# Nanobody mutations at the interface with an *Oscillibacter* protein

The target was the permease prefix domain 1-containing protein from *Oscillibacter valericigenes*.

Target sequence: MTRGEYIREVSASLKRLTKREREAIRRELDGHMEDHMESLRELGYDEELAEERTIAAMGDPEEVGRELNKQYPFR

Starting nanobody sequence: QVQLVESGGSLVQPGGSLRLSCAASGRIRLINSFGWFRQAPGKEREFVAAINWRTGDTNYADSAKGRFTLSRDNTKNTVYLQMNSLKPDDTAVYYCAASLSPHLPPDAWFYVYWGQGTQVTVSS

Predicted complex (target, then binder):
């Protein structure tokens, strides 16, 4: 799974968010993933392993999306 | 994007108690788990406990069960670790860490952000 695929799977669970809200979540997710990948690169991980580990550290995309969706009620 | 600041580390006698605090700031909207880890000199960083910020659910390492209690204050974006019945083996630098995962992961590599640490020393 790539970073892009992960973000798309999280976004698929954000059914009650507007387009603007989804874009904000996508940017925040991407920022957190880049922060983690930078840390792993500094430890000597190659790009492919750093991405794999970063995605694993973010958690299950469906569960992450469901938890985020709960912060946006009545939609 | 996230800053974590620990406080409360001190010198205490065996059997004593101590409360650590971790104040979180920055882009914390997507953070779901806060964990405490510790590292004694010459040892690997080890998991102590984690709390789900939204549900209050907790996960404790075996060494912490029955002695340490996690809690949170939503109004201050702060997590607390109450440590009772402290032993010399609890001597370490204690680190607060944050993860997007809601599953209270016990492995350090699940945690994206880390504090600078606070020293706890248990000695007579």
């Amino acid at each position: 799974m790539t970073r892009g695929e992960y973000i798309r799977e999280v976004s698929a669970s954000l059914k009650r968010l507007t387009k603007r809200e989804r874009e904000a979540i996508r940017r925040e997710l991407d920022g957190h993933m880049e922060d983690h990948m930078e840390s792993l690169r500094e430890l000597g991980y190659d790009e492919e392993l750093a991405e794999e580990r970063t995605i694993a550290a973010m958690g299950d995309p469906e569960e992450v999306g469901r938890e985020l969706n709960k912060q946006y009620p009545f939609r | 994007q996230v800053q974590l600041v620990e406080s409360g580390g001190s010198l205490v006698q065996p059997g004593g108690s101590l409360r650590l605090s971790c104040a979180a700031s920055g882009r914390i909207r997507l953070i779901n788990s806060f964990g405490w880890f510790r590292q004694a000199p010459g040892k690997e960083r080890e998991f102590v406990a984690a709390i789900n910020w939204r549900t209050g659910d907790t996960n404790y390492a075996d060494s912490a069960k029955g002695r340490f209690t996690l809690s949170r204050d939503n109004t201050k974006n702060t997590v607390y670790l109450q440590m009772n019945s402290l032993k010399p083996d609890d001597t370490a630098v204690y680190y607060c860490a944050a993860s997007l995962s809601p599953h209270l992961p016990p492995d350090a590599w699940f945690y994206v952000y880390w504090g600078q640490g606070t020293q706890v020393t248990v000695s007579s």

All structures and changes in binding were predicted computationally, and none was confirmed by measurement.

## CDR3 near target His32 and Met58

Trial 1 introduced Leu100Lys and Tyr113Ser into the binder's CDR3 loop (each chain is numbered sequentially). Leu100 had rested against target His32 and Met58, and Tyr113 had hydrogen-bonded to target His32 and Asp35. The mutations were predicted to strongly disfavor binding relative to the starting design. No reliable pose emerged, possibly because a charge entered a partly nonpolar site while hydrogen bonds were removed.

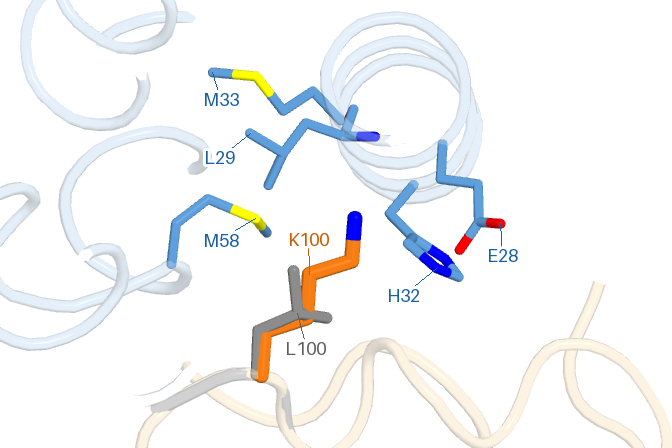
Leu100Lys overlaid on the starting pose near target His32 and Met58, with the old side chain gray, the new one orange and target residues blue. Throughout, dashed lines are the polar contacts of just the one model drawn; a bond that most other predictions lack is treated as absent in the text.

Trial 2 paired Leu100Ala, at the same site, with Ser101Asn, where serine had only grazed target Ala57, Met58 and Gly59. The variant behaved in the predictions as a greatly improved binder and became the current lead. Ala100 still touched target Met58, and Asn101 hydrogen-bonded to the backbone of target Ala57. A smaller residue beside a longer polar one may have seated the loop better, although neither mutation was tested alone.

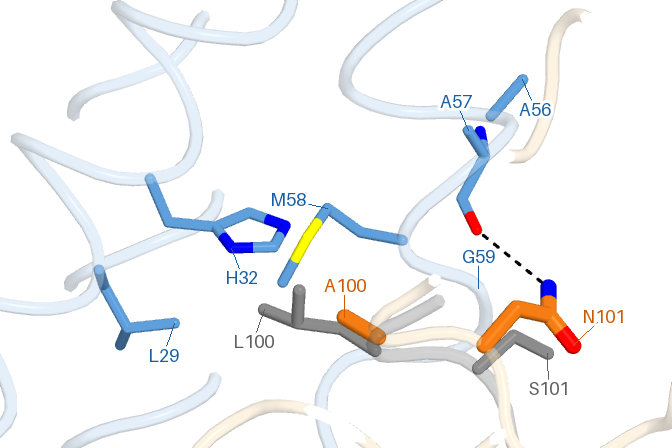
Leu100Ala and Ser101Asn near target His32, Ala57 and Met58.

## CDR1 and CDR3 along the target's Glu28–His36 stretch

Trial 3 combined Arg27Val, Arg29Trp and Asn101Arg. Both arginines had touched target Glu28, Arg29 through a salt bridge, and Asn101 had bonded to target Ala57. The interface was predicted to bind far worse. The binder adopted a different pose, with Trp29 against target His32 and Met58, and Arg101 against target Gln71 and Tyr72. Losing polar anchors in two loops may have allowed this shift.

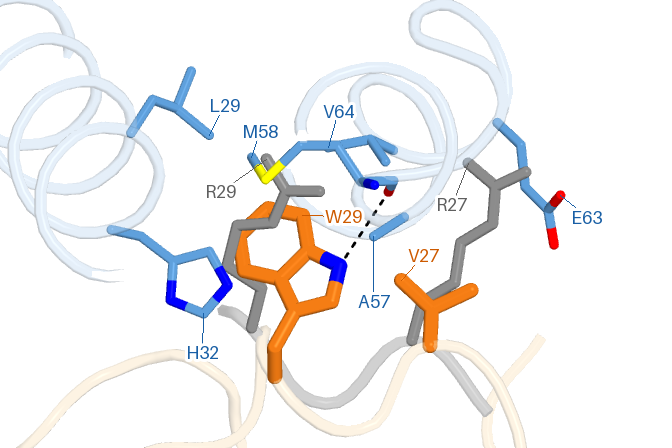
Arg29Trp and Arg27Val near target His32, Met58 and Val64, with the earlier binder overlaid on the new pose.

Trial 4 tested Leu30Tyr and Ser99Thr. Leu30 had nestled among target Glu28, Leu29, His32 and Leu68, while Ser99 had brushed target Ala57. Predicted affinity was compromised. Tyr30 hydrogen-bonded to target His32 but lacked the contact with target Leu68, and binder Arg29 lost its bonds to target Gln71 and Tyr72. The larger, more polar ring probably fitted less well than leucine.

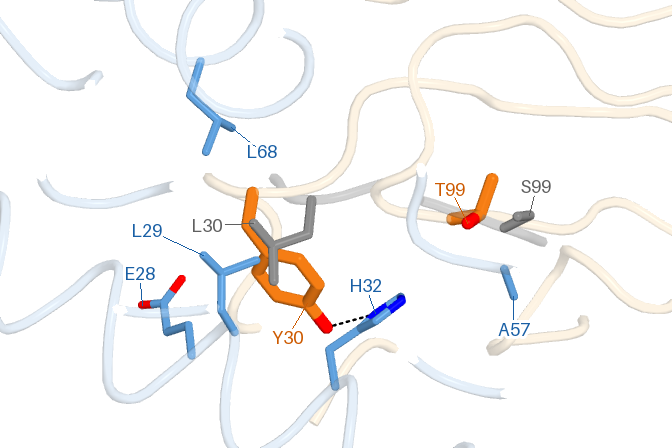
Leu30Tyr and Ser99Thr near target Leu29, His32, Ala57 and Leu68.

Trial 5 introduced Arg54Lys in CDR2 with Tyr111Asp and Val112Arg. Arg54 had skimmed target Gln71, Tyr111 had no stable contact, and Val112 had lain against target His32, Asp35 and His36. This binder was expected to bind far less tightly. It could not be placed reliably, and arginine may have been too bulky at position 112.

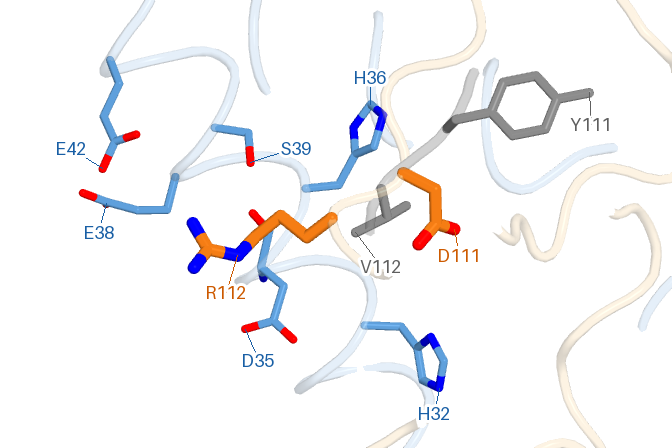
Val112Arg and Tyr111Asp near target His32, Asp35, His36 and Ser39.

Trial 6 made Arg27Ala, Arg29Pro and Leu30Phe in CDR1, replacing residues that had all touched target Glu28. The mutations were predicted to strongly disfavor binding. No dependable pose was found; proline may have distorted the loop while phenylalanine crowded the leucine's site.

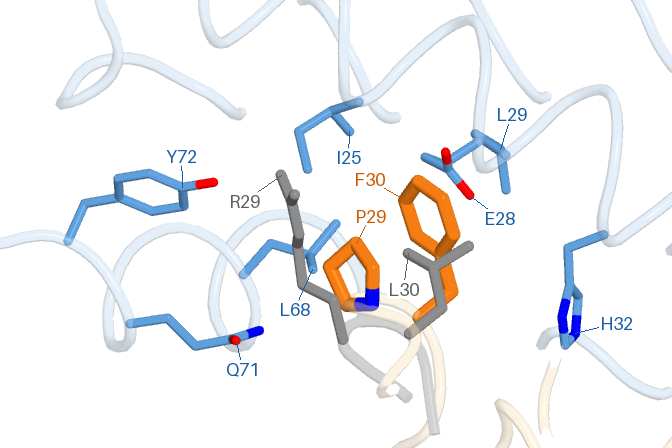
Leu30Phe and Arg29Pro near target Ile25, Glu28, His32 and Leu68.

## Target Ala57 and the Ile25–Tyr72 patch

Trial 7 combined Ala108Ile with Phe110Ala. Ala108 had made no persistent contact, and Phe110 had leaned on target Ala57. The variant was modelled as roughly equivalent to the current lead and was not adopted. Ile108 stayed clear of the target and Ala110 only grazed it, suggesting that the phenyl ring contributed little.

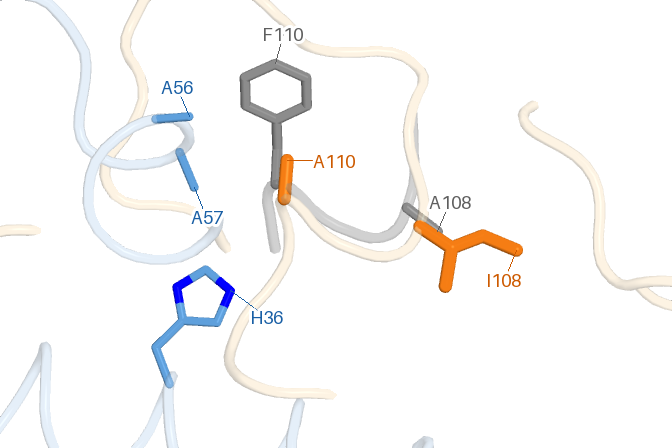
Phe110Ala and Ala108Ile near target His36, Ala56 and Ala57.

Trial 8 tested Arg29Tyr and Phe110Tyr. Besides its salt bridge, Arg29 had touched target Ile25 and bonded to target Gln71 and Tyr72; Phe110 had met target Ala57. The interface was predicted to bind much worse. Both tyrosines preserved the packing, but position 29 lost the salt bridge and the bond to target Tyr72. Those losses or the added hydroxyl at position 110 may have contributed.

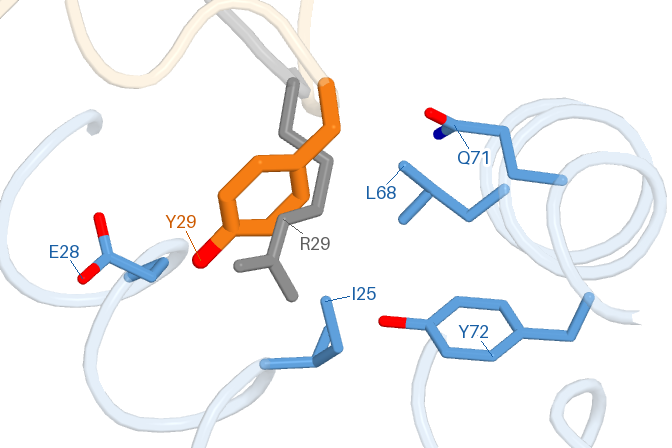
Arg29Tyr near target Ile25, Glu28, Gln71 and Tyr72.

Trial 9 paired Arg29Leu, at that same patch, with Tyr111Arg, where tyrosine had lacked a steady partner. Predicted affinity was severely compromised. Without a trustworthy pose, the contacts could not explain the loss.

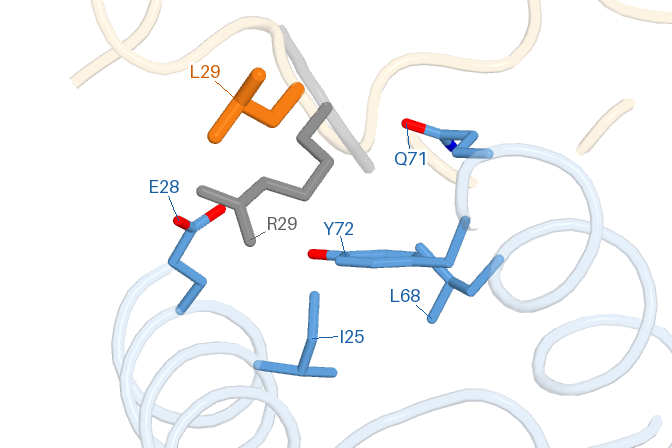
Arg29Leu overlaid on the current lead's pose near target Ile25, Glu28 and Tyr72.

Trial 10 introduced Ile31Asn, Pro102Arg and Trp109Gly. Ile31 had brushed target His32, Pro102 had touched target Glu63, and Trp109 had covered target Arg53, Ala56 and Ala57. This binder was expected to bind far less tightly. Arg102 formed salt bridges with target Glu63 and Glu67, but Gly109 kept only a backbone bond to target His36, and binder His103 lost its bond to target Glu63. The new charge pairs probably could not replace the tryptophan's broad packing surface.

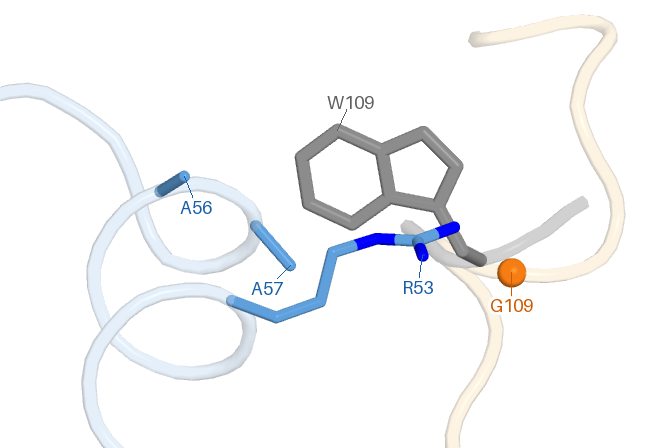
Trp109Gly near target Arg53, Ala56 and Ala57.

## Around target His32

Trial 11 made Leu30Ile, Ser99Phe and Val112Pro. Leu30 and Val112 had both contacted target His32, and Ser99 had grazed target Ala57. The mutations were predicted to strongly disfavor binding. The pose was unresolved; altered branching, added bulk and a constrained backbone were all plausible causes.

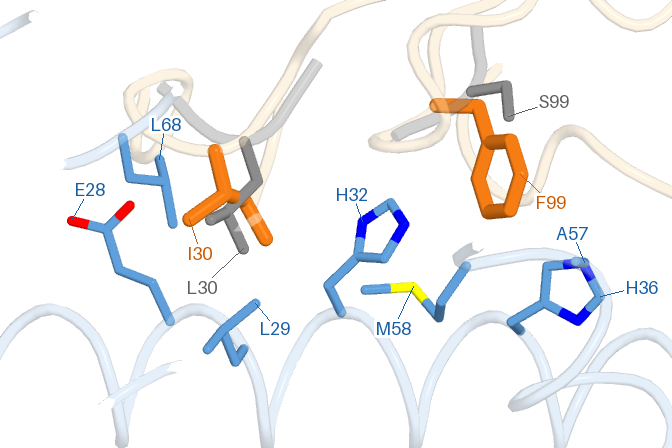
Leu30Ile and Ser99Phe near target Leu29, His32, Ala57 and Leu68.

Trial 12 combined Ile31Glu and Phe110Tyr, whose original residues had skimmed target His32 and rested on target Ala57, respectively. The variant was modelled as a severely compromised binder, with no reliable pose. The acidic target surface may have repelled glutamate, although Phe110Tyr, shared with trial 8, was also suspect.

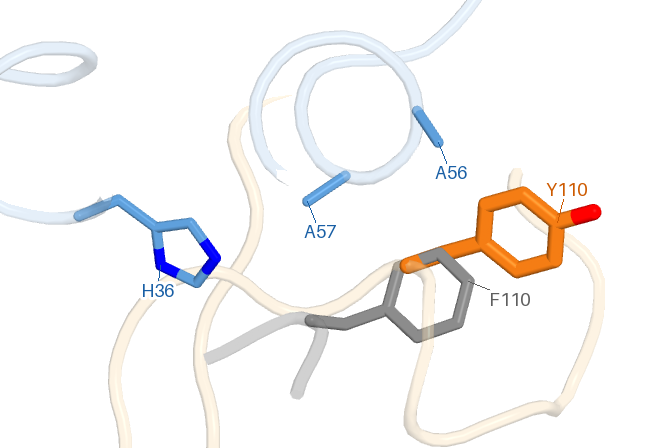
Phe110Tyr near target His36, Ala56 and Ala57.

## The target's Glu63–Gln71 stretch and His36–Ser39 patch

Trial 13 tested Arg29Leu and Arg54Asn. Arg29 had paired with target Glu28, and Arg54 had lightly touched target Gln71. The interface was predicted to bind far worse. No convincing pose emerged, leaving the cause unclear.

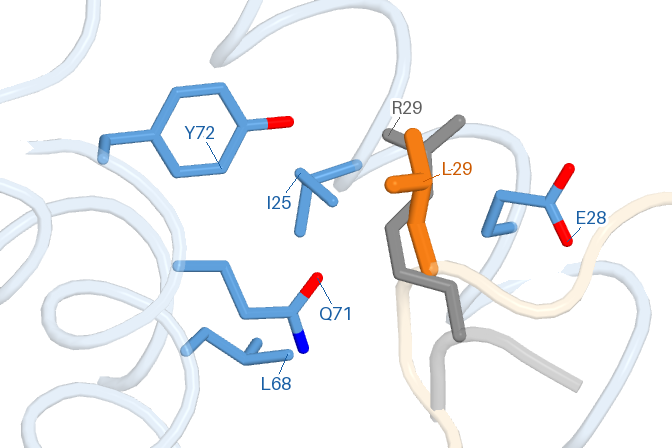
Arg29Leu near target Glu28, Gln71 and Tyr72.

Trial 14 combined Arg29Leu with His103Ser and Val112Ala. Arg29 had paired with target Glu28, His103 had hydrogen-bonded to target Glu63, and Val112 had contacted target His32, Asp35 and His36. Predicted affinity was improved, and the variant became the current lead. Binder Leu29 lay against target Ile25, Ser103 had no steady contact, and Ala112 touched target His36 while its backbone bonded to target Ser39. Alanine may have let that backbone approach more closely. Arg29 was evidently dispensable here, so the losses in trials 9 and 13 probably depended on the accompanying mutations.

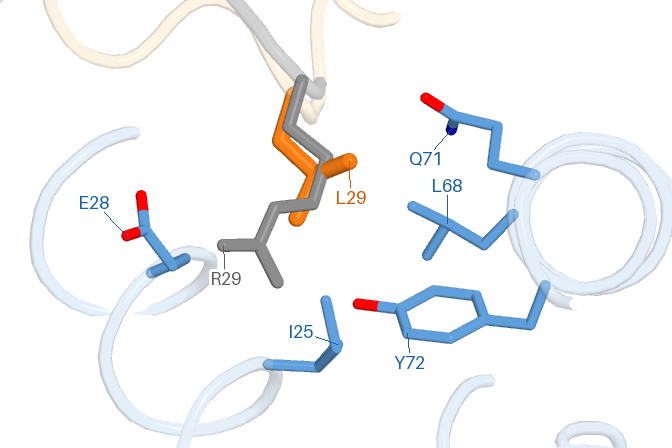
Arg29Leu near target Ile25, Glu28 and Leu68.

Trial 15 introduced Ser99Tyr and Ala112Ser. Ser99 had brushed target Ala57, and Ala112 had engaged target His36 and Ser39. This binder was expected to bind far less tightly. As in trial 11, an aromatic residue at position 99 accompanied an unresolved pose, suggesting limited room there, although neither trial isolated it.

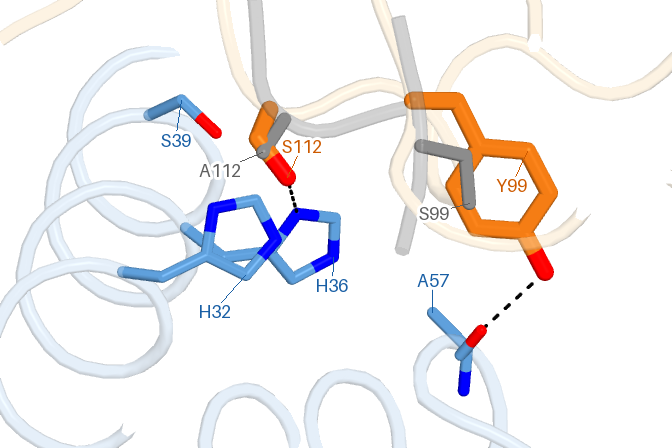
Ala112Ser and Ser99Tyr near target His36, Ser39 and Ala57.

Trial 16 made Pro102Val, Ala108Ile and Phe110Ala. Pro102 had touched target Glu63, Ala108 had no stable partner, and Phe110 had rested on target Ala57. The mutations were predicted to favor binding and were kept. Val102 reached both Glu63 and Glu67 of the target, while Ile108 and Ala110 made only glancing contacts. Because the latter two mutations had been about neutral on an earlier lead in trial 7, valine's wider packing was the likeliest source of the gain.

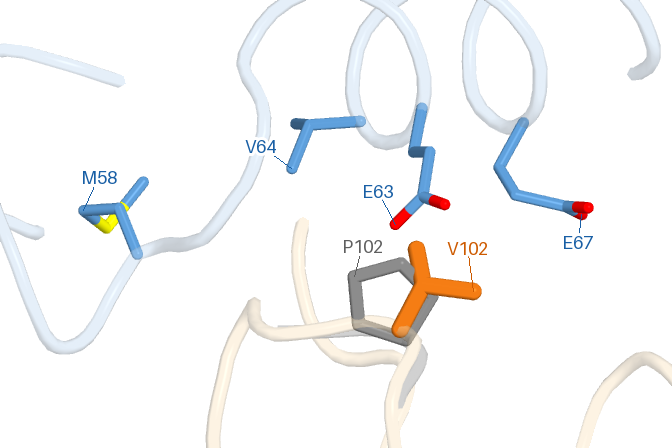
Pro102Val near target Glu63, Val64 and Glu67.

## The whole interface

The trial 16 design was the best overall and was predicted to bind far better than the starting nanobody. It carried Arg29Leu, Leu100Ala, Ser101Asn, Pro102Val, His103Ser, Ala108Ile, Phe110Ala and Val112Ala.

Final sequence: QVQLVESGGSLVQPGGSLRLSCAASGRILLINSFGWFRQAPGKEREFVAAINWRTGDTNYADSAKGRFTLSRDNTKNTVYLQMNSLKPDDTAVYYCAASANVSLPPDIWAYAYWGQGTQVTVSS

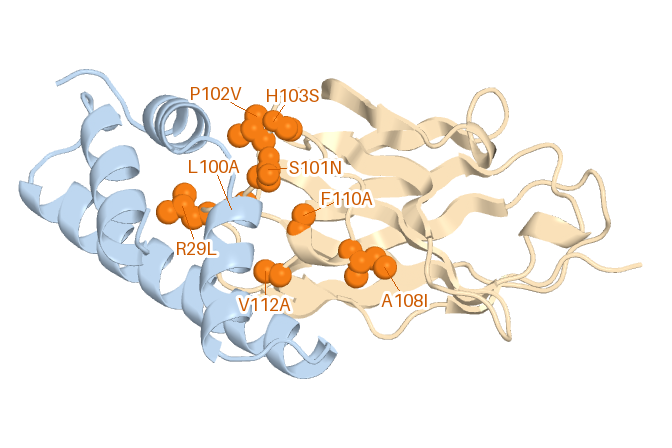
The final complex, with the target pale blue, the binder pale orange and the mutated side chains as orange spheres.

In CDR3, the predictions favored compact side chains alongside two retained aromatic residues. Ala100 lay against target His32 and Met58, Val102 against target Glu63 and Glu67, and Ala112 against target His36. Asn101 hydrogen-bonded to the backbone of target Ala57, and in the final model Ser103 bonded to target Glu63. Trp109 covered target Arg53, Ala56 and Ala57, while Tyr113 bonded to target Asp35. Position 110 needed no ring.

In CDR1, they favored leucine at position 30, against target Leu29, His32 and Leu68. Position 29 accepted arginine or, with suitable accompanying mutations, leucine, which touched target Leu68 in the final model. There, binder Arg27 supplied the salt bridge to target Glu28, and Arg54 of CDR2 bonded to target Gln71.

The predictions disfavored binders with aromatic residues at positions 29, 30 or 99, positive charges at 100, 101 or 112, tyrosine at 110, proline at 29 or 112, or replacements of Ile31, Arg54, Trp109, Tyr111 or Tyr113. Each of these was tested only alongside other mutations, so its individual cost remained uncertain.